User: The target is a peptidase from Actinomycetota: MSLDLLHAASRHLAAGAGPLGLLSSDEFLPPVDEFDRRLLELSGPRVGVIYCADHRAQPHSERYAEKHFTALGARAITLDMHGDELPDYDIAYIAGGSPKDLLEHLHEKARWMEVLQRWRAGAALAGSSAGAMVLCARLLTPEPGARVPTTWTEGVGPIAEFAVAVHASSRSKRWLAQIARTSPVPVIALADKAGVILRNGRAPEVYGDVWTL

The starting minibinder is: GETYEEERDRILEAVRRAVSREEAAAALEPARAFVKKNGDRAREDRNKIIFIAYSRGFDYDFIIEMLDR

Where do they meet?

Expert: Binder helix 3 lies across target loops around E27 and D54 and the target helix bearing H60 and Y64. Binder helices 1 and 4 and loop residue V19 add flanking contacts. All structures and binding effects here are computed, with no experimental test.

User: What do E22Q and Y60Q do?

Expert: E22, in helix 2, has no stable target contact; Y60, in helix 4, rests against target R56 and A57. Predicted affinity falls sharply. No reliable pose emerges, possibly because the ring's packing is lost.

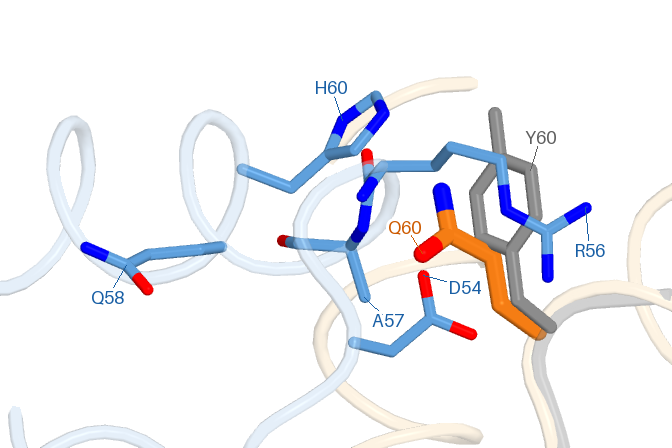
Y60Q overlaid on the earlier pose near target R56 and A57, with the old side chain gray, the new orange and the target blue. The close-ups each come from a single predicted structure, whose polar contacts are dashed; the discussion ignores those that don't recur across predictions.

User: And N47D with R56K?

Expert: In helix 3, N47 grazes target H60, R63 and Y64, while binder R56 contacts target H167 and salt-bridges target D192. The design comes out far ahead in the prediction and becomes the current lead. D47 hydrogen-bonds to target H60 and salt-bridges target R63; K56 keeps only a hydrogen bond to target H167. The new charge pair may explain the gain, though neither change is isolated.

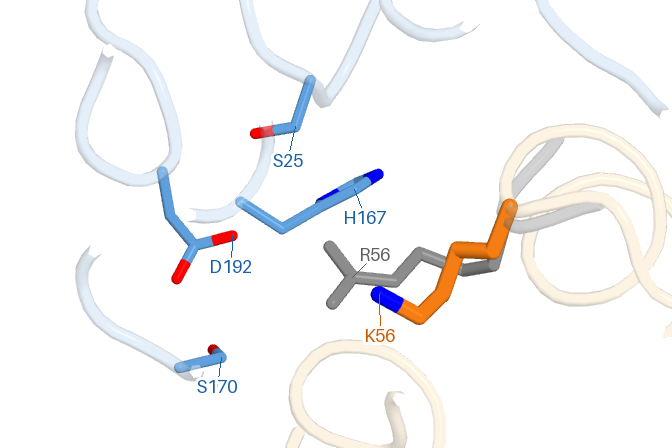
R56K beside target H167 and D192.

User: What about I11L, V19S and K56Q?

Expert: I11, in helix 1, lies off the interface, V19 packs against target S170 and R171, and K56 bonds to target H167. Predicted affinity is much lower. Q56 keeps that bond, but S19 touches only target R171. Lost packing or lost charge could be responsible.

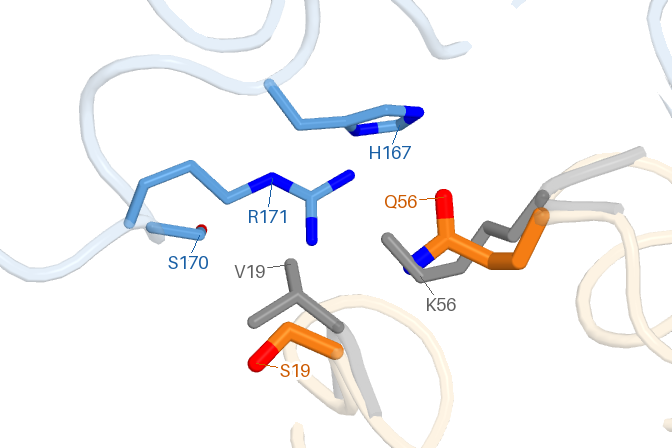
V19S and K56Q near target H167, S170 and R171.

User: D47Q and F51N?

Expert: D47 holds target H60 and R63; F51, in helix 3, nestles among target E27, F28, L29, H60, S61 and Y64. The pair is predicted to be very harmful. The binder cannot be placed confidently, perhaps because a salt bridge and broad packing go together.

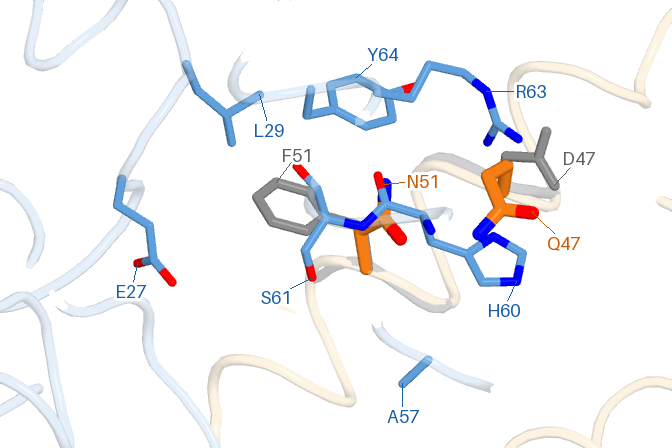
F51N and D47Q overlaid on the earlier pose, near target L29, H60 and R63.

User: R21Y with Y60E?

Expert: R21, in helix 2, has no lasting target partner; Y60 lies against target R56 and A57. This design is far inferior by the score, and its pose is uncertain. An acid apparently cannot replace the ring, even beside an arginine, although R21Y may contribute.

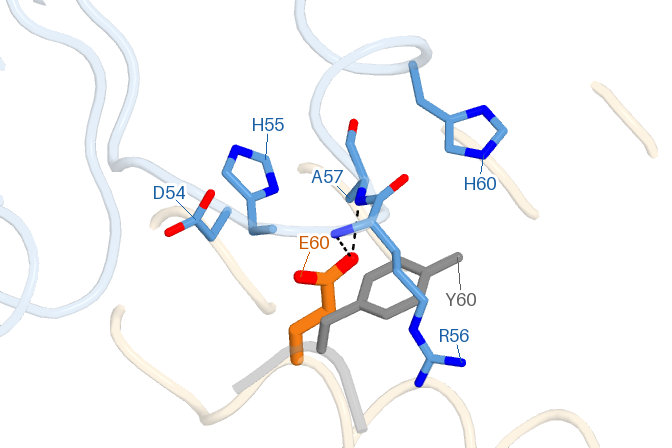
Y60E near target D54, R56 and A57.

User: How do D47P and K48E fare?

Expert: D47 engages target H60 and R63, and neighboring K48 leans on target Y64. Predicted affinity falls steeply. E48 still packs there, but P47 loses both polar links, and proline may also distort helix 3.

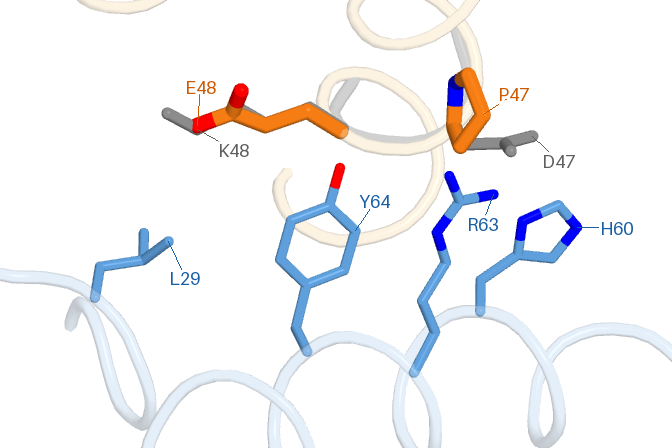
D47P and K48E beside target H60, R63 and Y64.

User: V19W, D47S and K56N?

Expert: V19 touches target S170 and R171, D47 target H60 and R63, and K56 target H167. The design comes out behind in the prediction. W19 packs against target H167 and R171, S47 keeps the hydrogen bond without the salt bridge, and N56 hardly reaches its partner. A new bridge from binder E44 to target R63 seems insufficient compensation.

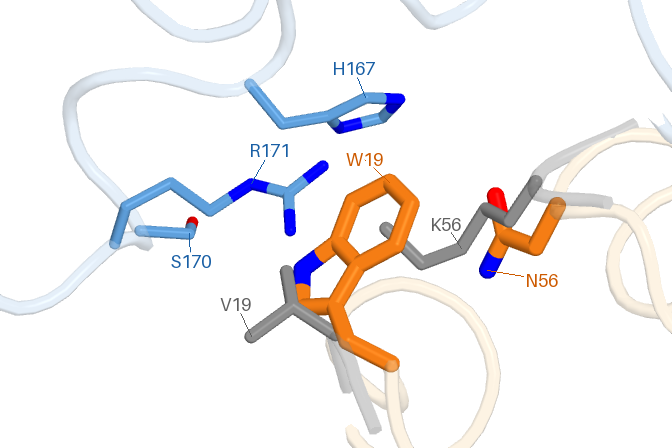
V19W and K56N near target H167 and R171.

User: K48A with K56N?

Expert: K48 rests on target Y64, and K56 bonds to target H167. Predicted affinity is lower. Both replacements retain those interactions, so the contacts leave the drop unexplained.

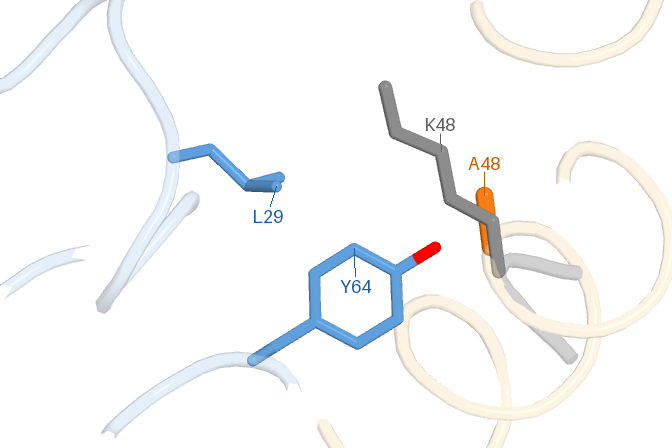
K48A near target L29 and Y64.

User: What happens with R21L and F51H?

Expert: R21 is outside the interface; F51 fills the space between the target's E27 loop and H60 helix. The pair is predicted to be harmless, with no clear gain, so the current lead stays. H51 gives up packing against target H60 and Y64 but hydrogen-bonds to target S61 and the E27 backbone, plausibly an even trade.

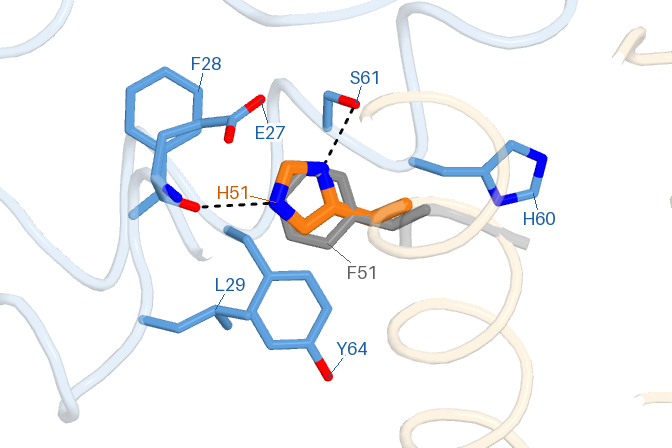
F51H among target E27, L29 and S61.

User: V19I and D61E?

Expert: V19 meets target S170 and R171; D61, in helix 4, salt-bridges target R56. These changes are predicted to be harmful together. Both larger side chains keep the same contacts, which offer no explanation.

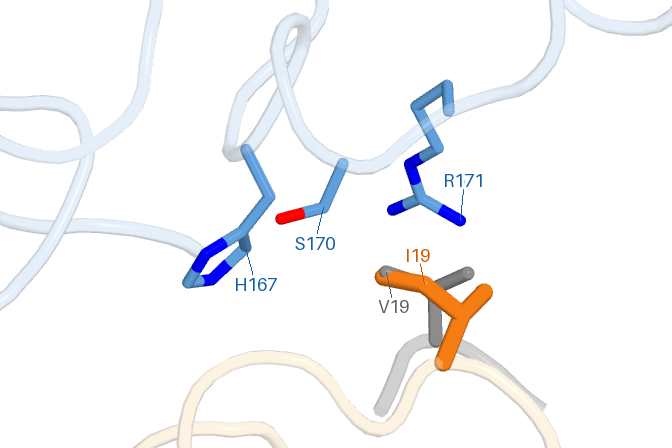
V19I beside target S170 and R171.

User: F51H with D61A?

Expert: F51 spans the target's E27 loop and H60 helix, and D61 pairs with target R56. Predicted affinity is about level, and neither change is kept. H51 forms its two hydrogen bonds, while A61 loses the salt bridge. That bridge may be dispensable, or offset by a new one between binder E44 and target K67.

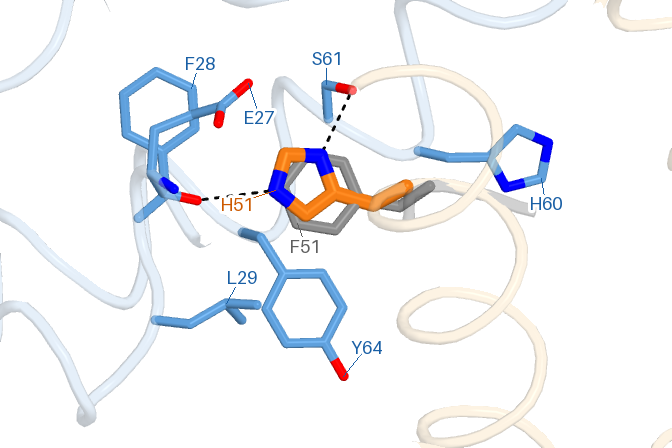
F51H near target E27, F28 and S61.

User: Y54R and D61Q?

Expert: Y54, in helix 3, packs against target C52, D54 and A57 and bonds to that aspartate's backbone; D61 pairs with target R56. The design comes out far behind in the prediction. R54 salt-bridges target D54 and Q61 hydrogen-bonds to target R56, but binder D47 and F51 lose their hold on target H60. The new charge pair probably cannot replace the ring's fit.

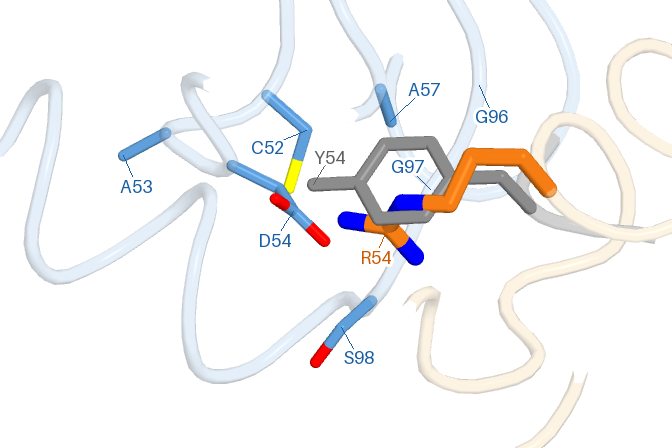
Y54R among target C52, D54 and A57.

User: How about E44R, F51K and I52L?

Expert: Along helix 3, E44 brushes target Y64, F51 sits against the target's E27 loop and H60 helix, and I52 touches target L29. The design roughly ties by the score, leaving the current lead in place. R44's backbone bonds to target Y64, and L52 preserves its packing. K51 keeps most of the ring's contacts and adds a salt bridge and backbone hydrogen bond with target E27, suggesting aromaticity is optional here.

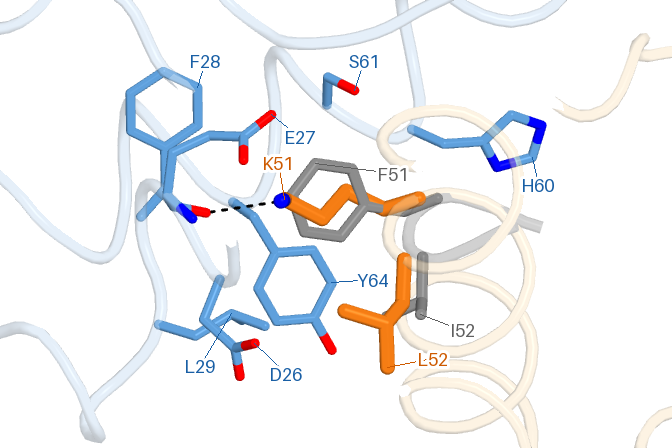
F51K and I52L near target E27 and L29.

User: I50L, Y54A and K56M?

Expert: I50, in helix 3, touches target H60; Y54 covers target C52, D54 and A57; K56 bonds to target H167. Predicted affinity falls. L50 and M56 pack against the same partners, though the hydrogen bond disappears, and A54 makes only glancing contact. Losing tyrosine's bulk is a likely contributor.

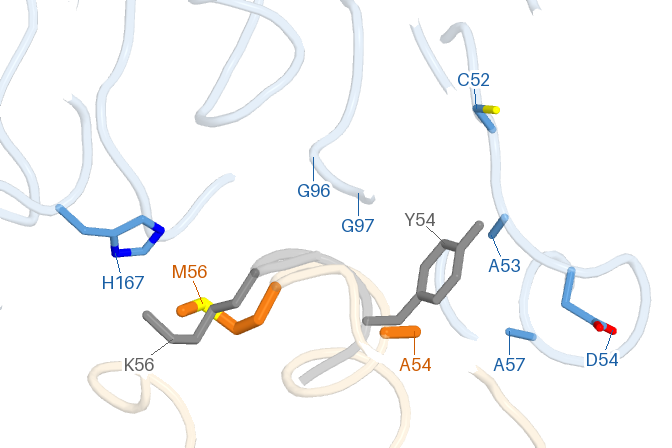
Y54A and K56M near target D54, A57 and H167.

User: E23Q, K48L and F51H?

Expert: E23, in helix 2, has no steady target partner, K48 leans on target Y64, and F51 lies between the target's E27 loop and H60 helix. Predicted affinity rises, making this the current lead. Q23 stays off the interface, L48 packs against target L29 and Y64, and H51 bonds to target S61 and the E27 backbone. Since earlier F51H designs only tie, leucine's fit between two hydrophobic neighbors may matter, but no design isolates it.

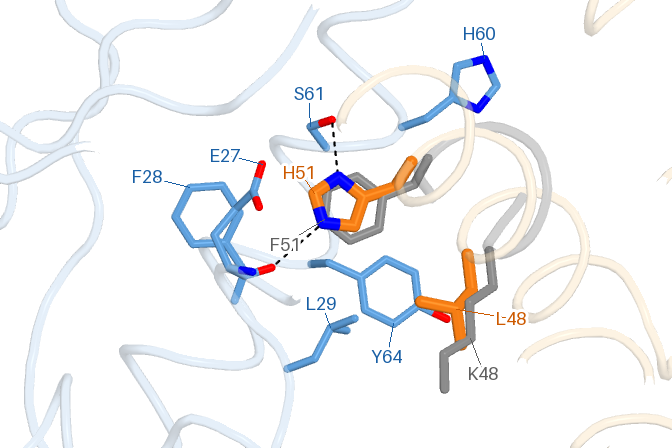
F51H and K48L among target E27, L29, S61 and Y64.

User: V19D, R46L and D61R?

Expert: V19 packs against target S170 and R171, R46 in helix 3 skims target H60, and D61 pairs with target R56. Predicted affinity is much lower. D19 gains a salt bridge to target R171, L46 has no stable contact, and R61 puts positive charge beside target R56. Repulsion and lost valine packing plausibly outweigh the new bridge.

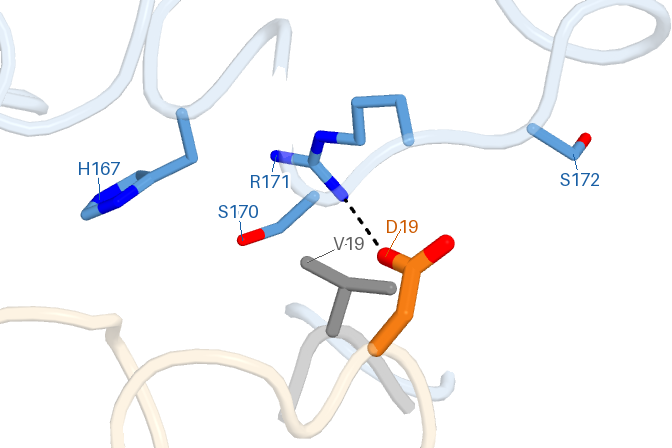
V19D near target S170 and R171.

User: Which design is best overall?

Expert: The one carrying E23Q, N47D, K48L, F51H and R56K, which is far superior to the start by the score and has a confidently modeled interface: GETYEEERDRILEAVRRAVSREQAAAALEPARAFVKKNGDRAREDRDLIIHIAYSKGFDYDFIIEMLDR

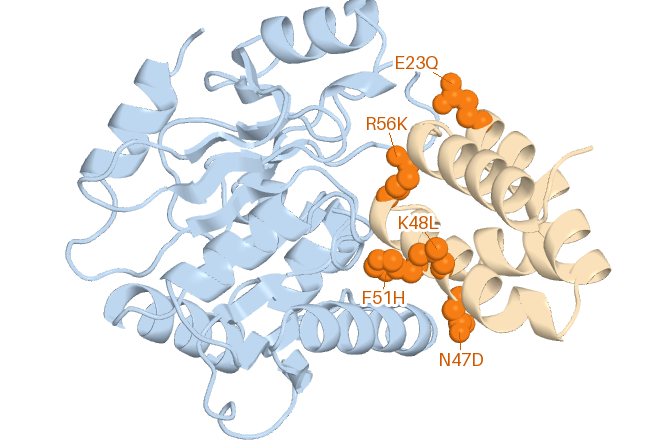
The final complex, with the target pale blue, the binder pale orange and changed side chains as orange spheres.

User: What does this target want from a binder?

Expert: The predictions favor an interface carried by helix 3: aspartate at 47 for target H60 and R63, leucine at 48 for target L29 and Y64, and tyrosine at 54 against target C52, D54 and A57. Position 51 suits a side chain that packs broadly, with histidine adding hydrogen bonds and phenylalanine or lysine tolerated. Binder I50 and I52 supply hydrophobic packing, while S55 and K56 bond to target E27 and H167, respectively.

On the flanks, they favor compact V19 and aromatic Y60, with binder R16 and D61 pairing with target D26 and R56. They disfavor proline at 47, asparagine at 51, positive charge at 61 and removing either interface tyrosine, though each warning comes from designs with several changes.